# Editing a minibinder against thioredoxin-like protein 4B

The surface that this 91-residue minibinder covered on thioredoxin-like protein 4B ran from a helical patch, across exposed strands and their loops, to the target's C-terminal tail. All structures and binding effects described here were computed, not measured.

Target sequence: MSSFLLPTLTKKREVDSFIRDTLEKVLVLRFGRPSQPESAHLDDILYKSSRDVSRFAAIALVDADAEEVQVYIKYFDITVLPSTLFFFNAHHMKMDSGSADHTKWVGSFYAKQDFIDVVEVIFRGAMKGKLIVTCPLPPERIPRFQLLYKDV

Starting binder: GVAAELIRIARESPTPREAMRAFGRISEGEAEALASSYDESAAIRIRRLVRDRRQARREVRETEDGEERRLWLRFFDSASNRLARVLRALQ

Structure prediction before any mutation:
């Protein structure tokens, strides 16, 4: 399977299209900067996971430095990169991981399987019509940075 | 005005939880008036947090499943605390 290549979005219209048109799958929308080590670490996990999740998720990378996407940086209050948002049928999915911010995942994951488990729980909740889920990872699997992230 | 009153409440409350009790019935119009008092970045953040808080409050009232309702309550508390912190920081 050759689903290694992930789209990189730089235009507002492209982001709008992915949110609107990704149906019956979780859209994993990562805002990041390729030159940043933490973004590169997350992107490696996303690349390696894309085949494993392809039946229930689509992954898109947003260039956080692109001028046209700054409206989304502001709207989603993205103050740390990378940050990842999840959508299902154009609805913004929330997840309670014990951090102060249920609207996005900040930073990377410890392992590929942790990412897959998160996306799978979001998918199963969304298929039941839920807009919020509990993070499936035990506290020791949630990176300390995500657990302690403050929105201020 | 409304914006000044909300800022005063946030400033004078000893905790974010107490500030949010005082905010309890902030309307969308009051939130818009408050947001209009600040630069675009702060205004966008305030509008999003108020919207998140309203969504969570609605879901708490309407959700039948107890576990899901508890999730929305935690989200409500989180959005409320963040809004109070944003308002305190804008003094």
């Amino acid at each position: 399977m050759s689903s290694f290549l992930l789209p990189t979005l730089t235009k507002k219209r492209e982001v709008d299209s992915f949110i609107r048109d990704t149906l019956e799958k979780v859209l994993v929308l990562r805002f990041g900067r390729p030159s940043q080590p933490e973004s590169a670490h997350l992107d490696d996990i996303l690349y390696k996971s894309s085949r494993d999740v392809s039946r229930f998720a689509a992954i898109a990378l947003v260039d956080a430095d692109a001028e046209e996407v700054q409206v989304y940086i502001k709207y989603f209050d993205i103050t740390v990169l990378p940050s990842t948002l999840f959508f299902f049928n154009a609805h913004h999915m929330k997840m309670d991981s014990g951090s102060a911010d249920h609207t996005k995942w900040v930073g990377s994951f410890y392992a590929k399987q942790d990412f897959i488990d998160v996306v799978e729980v979001i998918f199963r909740g969304a298929m039941k019509g839920k807009l919020i889920v509990t993070c499936p990872l035990p506290p020791e699997r949630i990176p300390r940075f995500q657990l302690l992230y403050k929105d201020v | 005005g409304v914006a000044a009153e909300l800022i005063r409440i946030a400033r004078e409350s000893p905790t974010p939880r107490e500030a949010m009790r005082a905010f309890g019935r902030i309307s969308e119009g009051e939130a818009e008036a408050l947001a209009s008092s600040y630069d675009e970045s702060a205004a966008i953040r305030i509008r999003r947090l108020v919207r998140d808080r309203r969504q969570a409050r609605r879901e708490v009232r309407e959700t039948e499943d107890g576990e899901e309702r508890r999730l929305w309550l935690r989200f409500f508390d989180s959005a409320s605390n963040r809004l109070a912190r944003v308002l305190r920081a804008l003094q």

Binder helix 4 laid I44, R45 and R48 against target K74, Y75 and D77. Helix 5 gathered L71, W72 and F75 around target I132, flanked by salt bridges from E68, R74 and R82. Each new design was built on and compared with the working design, meaning the best so far.

## The strand face and the helical patch

Much weaker binding was computed for F75S with R82Y. Binder F75 had rested against target K94, H102, T103 and I132, whereas serine only grazed H102 and I132. Tyrosine at 82 met target Y149 but gave up salt bridges to D101 and D151. Either loss could have mattered.

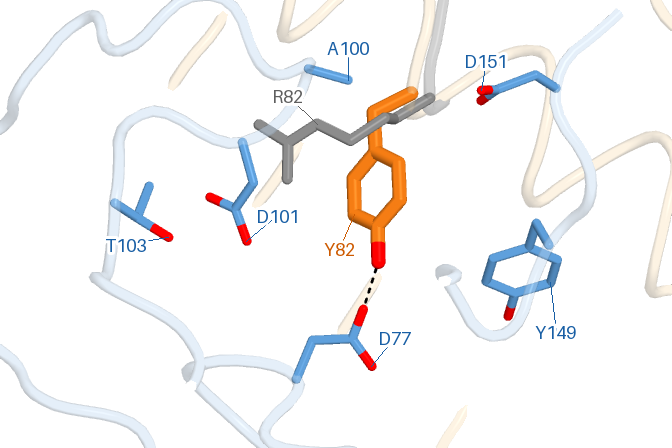
R82Y near target D101, Y149 and D151, with the old side chain gray, the new one orange and target residues blue. The close-ups each come from a single predicted structure, whose polar contacts are dashed; the description keeps to bonds found in a majority of the models.

I44E and Q55I were expected to lower affinity sharply. Binder I44 had lain against target K74 and Y75, and Q55 had hydrogen-bonded to target K94. The edits put a charge into a nonpolar contact and removed a hydrogen-bonding group, but no reliable complex emerged to show which mattered.

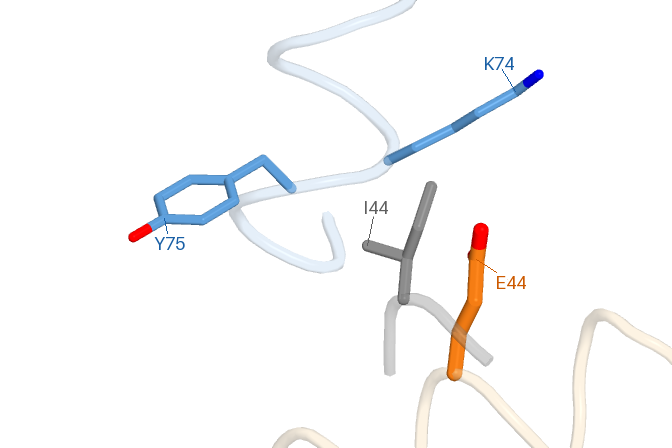
I44E beside target K74 and Y75.

As a result of E40L and W72V, predicted affinity fell steeply. The binder could not be placed with confidence. Its E40 had only brushed target K74, while W72 had covered L131 and I132, so shrinking that broad ring to valine seemed the likelier cause.

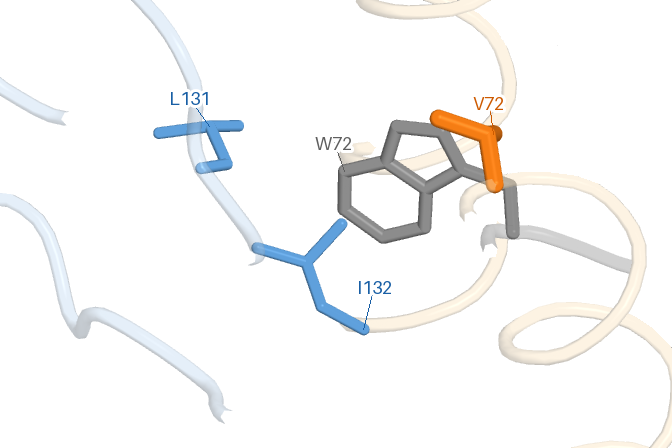
W72V beside target L131 and I132.

Far weaker binding was computed for W72F with R82T. Phenylalanine offered target L131 and I132 a smaller ring, and threonine could not reproduce arginine's salt bridges to D101 and D151. With no trustworthy pose, both remained possible explanations.

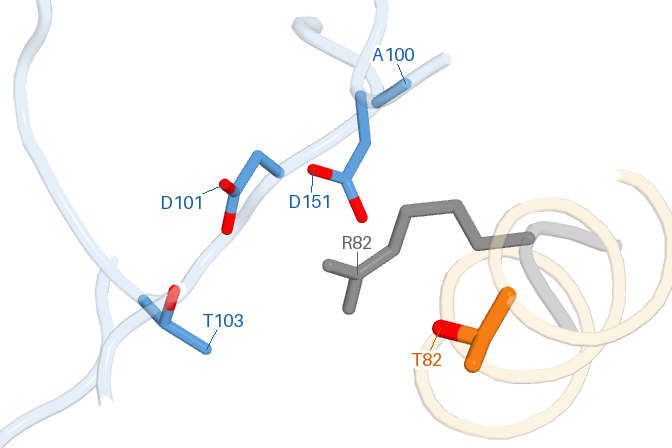
R82T laid onto the earlier pose, near target D101 and D151.

R74K and S78R were expected to leave affinity about intact. The new lysine kept the salt bridge to target D96. Arginine at 78 traded serine's hydrogen bond to the target A100 backbone for packing against A100 and H102, apparently an even exchange. Neither edit was kept.

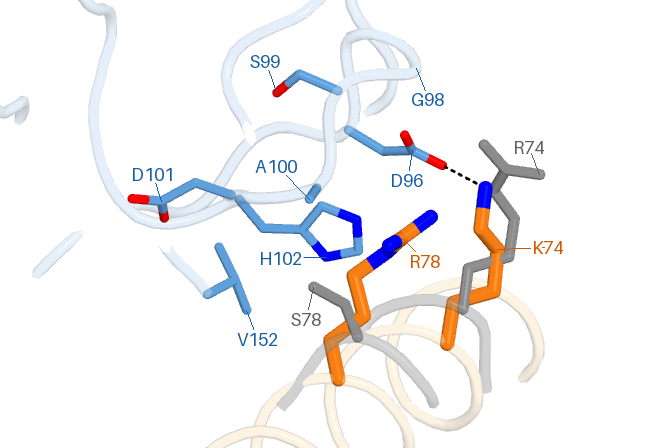
S78R and R74K near target D96, A100 and H102.

With R45K, L71Y and R74H, predicted affinity decreased greatly, and the bound arrangement was uncertain. Binder R45 had paired with target D77 and D151, and R74 with D96, while L71 had nestled among D96, I132, V133 and T134. Tyrosine may have crowded that site, and mostly neutral histidine would be a poor partner for aspartate.

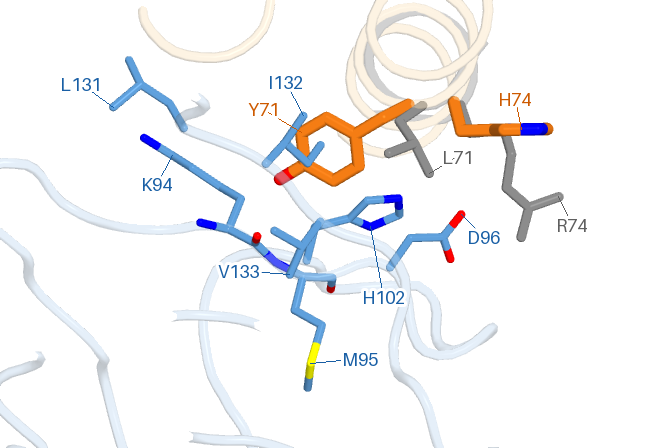
L71Y and R74H laid onto the earlier pose, near target D96, I132 and V133.

Computed binding was much weaker for L71K with W72M. No dependable pose was found. The original pair had covered the nonpolar target stretch L131, I132 and V133, which a charged lysine and a flexible methionine probably suited less well.

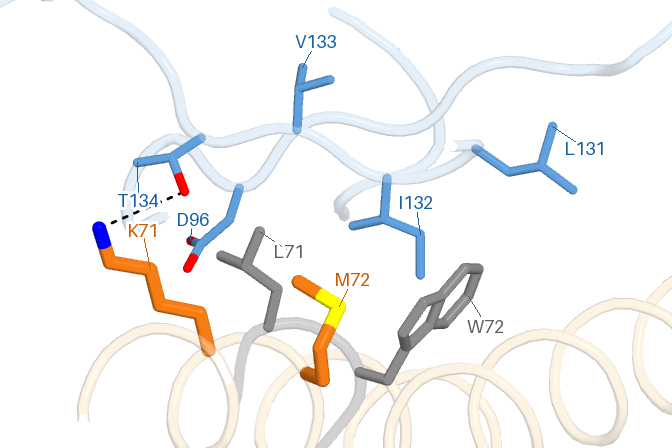
L71K and W72M near target L131, I132 and V133.

## The loops around target K130 and H102

E68Y and S78T were expected to raise affinity. Tyrosine lost glutamate's salt bridge to target K130, but lay against K130 and I132 and hydrogen-bonded to the L131 backbone, while binder D65 took over the bridge. Threonine at 78 touched and hydrogen-bonded to target H102 instead of A100. Together these gains apparently outweighed lost contacts with target D151 and V152, and this became the working design.

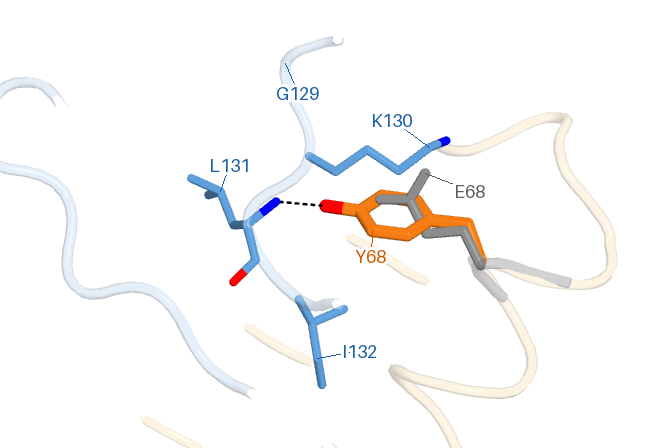
E68Y beside target K130, L131 and I132.

After Y68D and F75D, predicted affinity roughly held. Aspartate at 68 bridged to target K130 in place of binder D65, but lost tyrosine's contacts with L131 and I132. Aspartate at 75 still touched target I132, hydrogen-bonded to H102 and paired with K94, which binder D52 also engaged. Gains and losses may have cancelled, and the working design stayed unchanged.

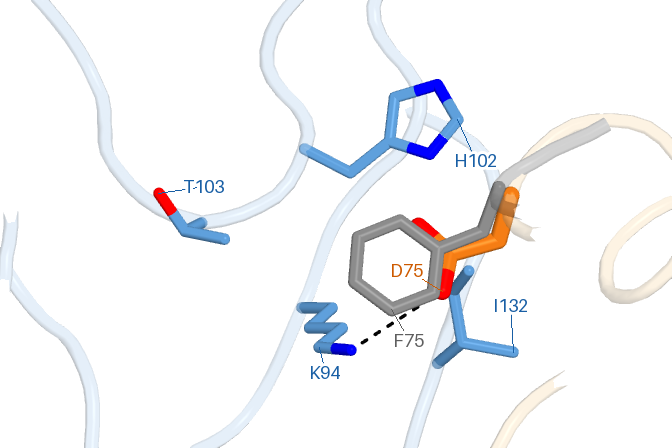
F75D among target K94, H102, T103 and I132.

Much weaker binding was computed for Y68G, L71M and T78L, with no credible pose. Glycine removed the ring lying against target K130 and I132 and may have loosened the helix. Methionine reshaped the contact with target I132 and V133, and leucine could not keep threonine's hydrogen bond to H102.

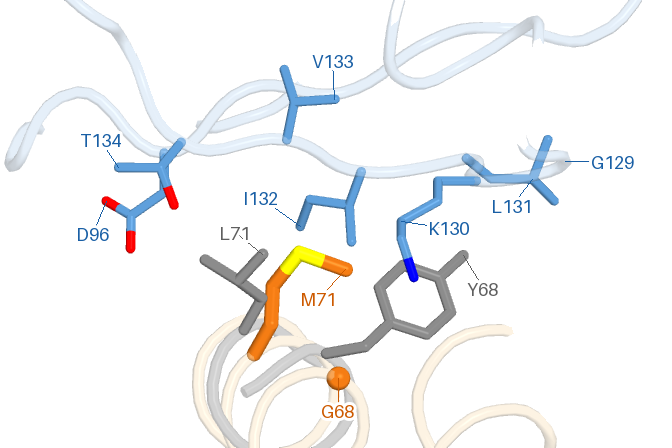
L71M and Y68G laid onto the earlier pose, near target K130, I132 and V133.

R74E, F75E and R82F were expected to lower affinity severely. The complex could not be modelled reliably. Binder R74 had paired with target D96, and R82 by then with D77. Removing both positive charges and setting an acid beside D96 plausibly hurt, though the loss of binder F75's ring could not be judged separately.

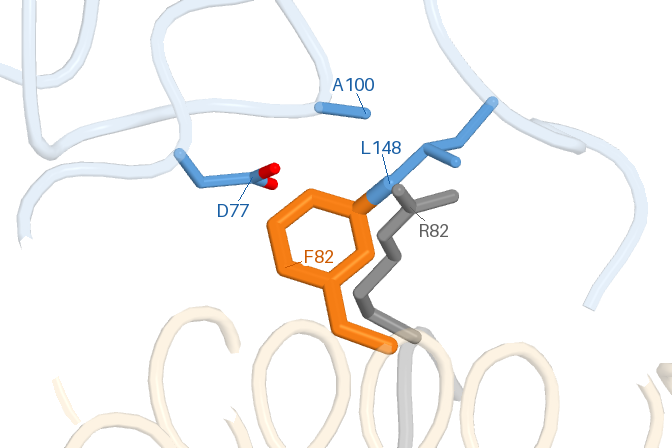
R82F near target D77, A100 and L148.

As a result of D65A and R74K, predicted affinity dropped sharply, leaving the pose unresolved. Alanine could not bridge to target K130, while lysine kept the charge facing D96. The contacts explained this poorly, since earlier designs had separately tolerated R74K and the loss of D65's bridge.

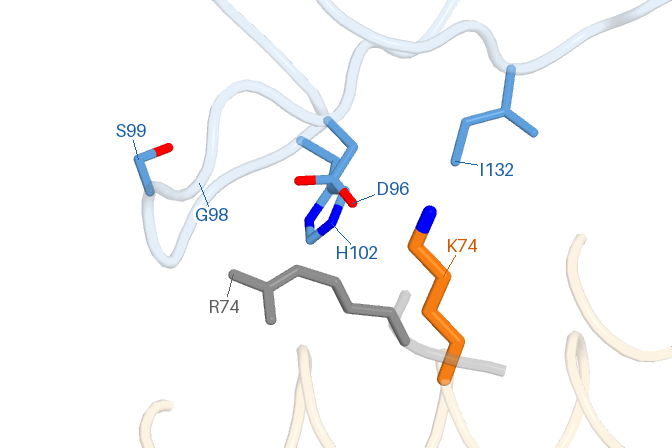
R74K laid onto the earlier pose, near target D96 and H102.

Far weaker binding was computed for D65N, Y68E and L71F. The binder had no convincing placement. Asparagine removed the charge facing target K130, and glutamate undid tyrosine's packing. Because the starting binder had docked with E68, suspicion fell more on D65N or on a bulky phenylalanine against target I132 and V133.

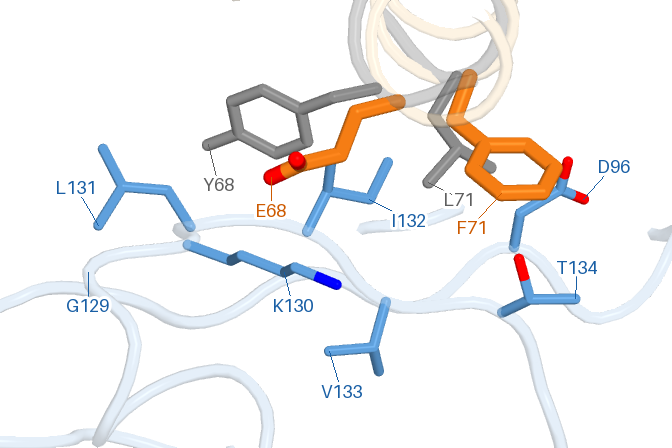
L71F and Y68E near target K130, I132 and V133.

## Target K94, the tail and the neighbouring surface

F75D and R82Q were expected to increase affinity. Aspartate again replaced aromatic packing with a salt bridge to target K94 and a hydrogen bond to H102, staying in touch with I132, and binder D52 also paired with K94. Glutamine exchanged a bridge to target D77 for a hydrogen bond to the A100 backbone. Binder D65 lost its bridge, and T78 its packing against target H102. An acid seemed to suit this lysine-and-histidine site, although neither edit was tested alone. Both were carried forward.

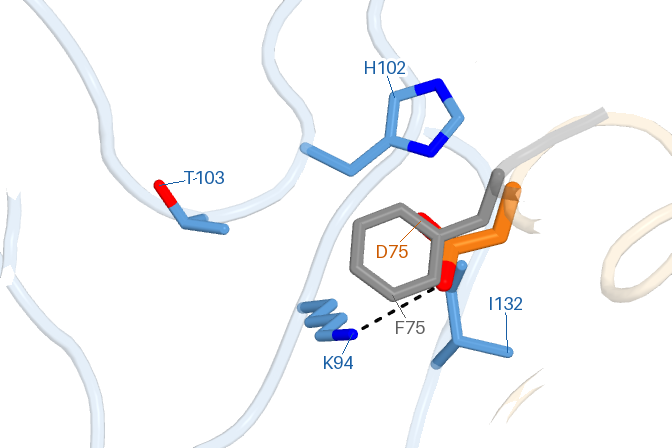
F75D beside target K94, H102 and I132.

With I44E, D52E and Q82E, predicted affinity decreased greatly, and no clear binding mode remained. Glutamate again replaced the isoleucine against target K74 and Y75. The longer acid at 52 may have fitted target K94 less well, and the one at 82, where glutamine had bonded to A100, risked repulsion from nearby target aspartates.

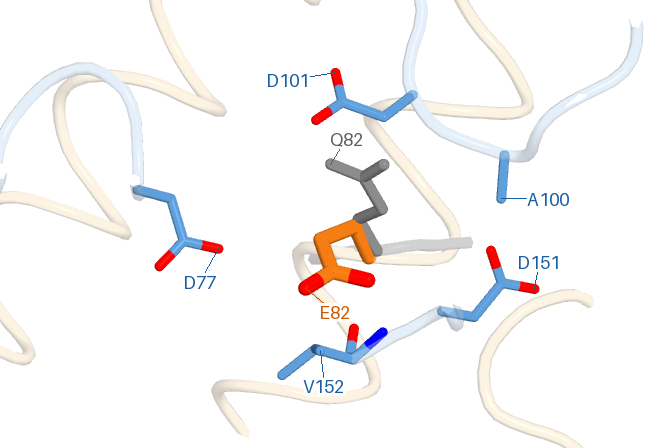
Q82E laid onto the earlier pose, near target D77, A100, D101 and D151.

Tighter binding was computed for S41D, R69Q and A79E. None of these positions had made steady contact before. Now D41 formed a salt bridge with target K74, and E79 with K94, while Q69 stayed out of contact. Binder W72 and D75 also settled against target K94, and D65 regained K130. Pairing acids with the target's lysines was the likely benefit, and all three edits entered the working design.

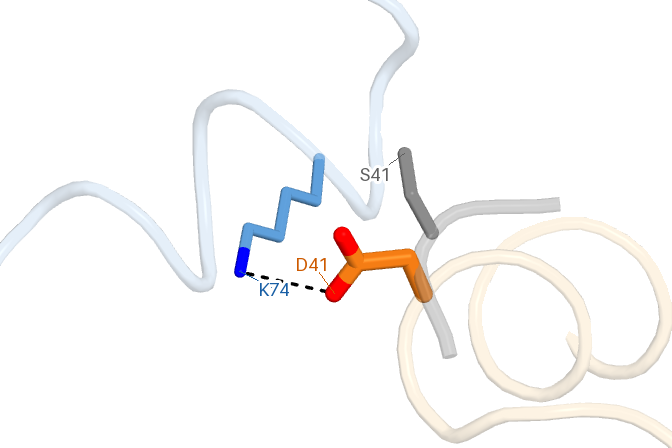
S41D beside target K74.

L71T, W72Q and R85W were expected to lower affinity drastically. No reliable structure resulted. Binder R85 had merely skimmed target D151 and V152, so the likelier problem was making positions 71 and 72 polar where they had covered target L131, I132 and V133.

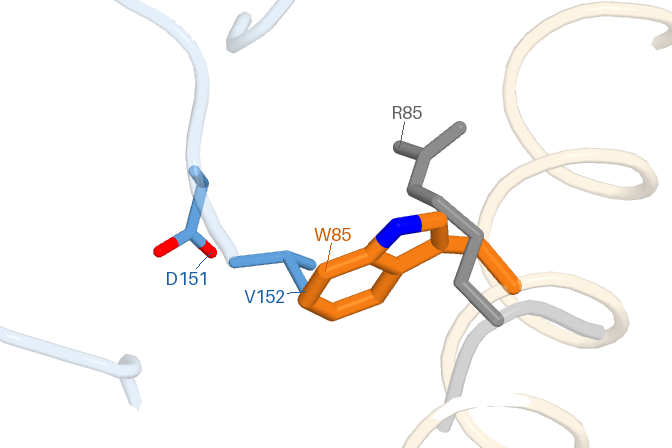
R85W laid onto the earlier pose, near target D151 and V152.

As a result of R48H, L71K and R74K, predicted affinity fell far. Histidine kept arginine's contacts with target Y75 and F76, and the lysine at binder position 74 kept the D96 bridge. Lysine at 71 still met target I132 and V133, exchanging D96 for T134. These small shifts did not explain the drop, though partly burying a charge at 71 may have contributed.

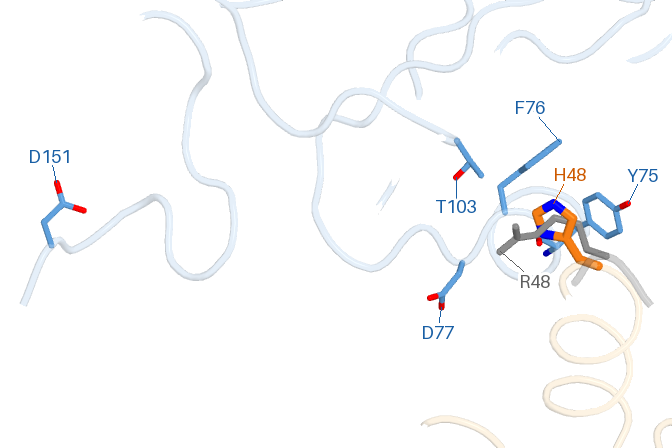
R48H near target Y75, F76 and D77.

## What the target surface asked of a binder

The best design carried S41D, E68Y, R69Q, F75D, S78T, A79E and R82Q. It was predicted to bind far better than the start, with a confidently modelled interface.

Final binder: GVAAELIRIARESPTPREAMRAFGRISEGEAEALASSYDEDAAIRIRRLVRDRRQARREVRETEDGEYQRLWLRDFDTESNQLARVLRALQ

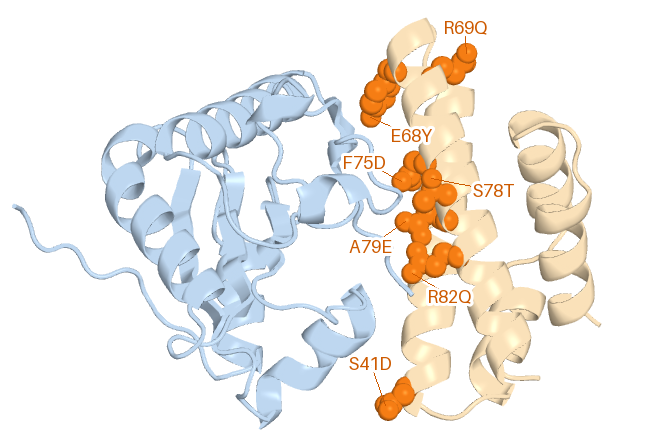
The whole final complex, with the target pale blue, the binder pale orange and side chains that differ from the start as orange spheres.

The predictions favored a nonpolar centre, with binder L71 and W72 over target L131 to V133, and Y68 adding a ring and a backbone hydrogen bond. On the helical patch, they favored keeping binder I44 and R48 against target Y75.

Around that centre they favored complementary charges: binder D52, D75 and E79 around target K94, D41 at target K74 and D65 at target K130, with binder R45 and R74 facing target D77 and D96. Neutral polar residues completed the edge, where binder T78 ended up against target A100, and Q82 against D151 and V152.

The predictions disfavored designs that replaced L71 or W72, put glutamate at 44 or 82, or removed the positive charge at binder position 74. Every design combined edits, so these preferences were inferred from combinations and were best supported where they recurred, at binder positions 71 and 72.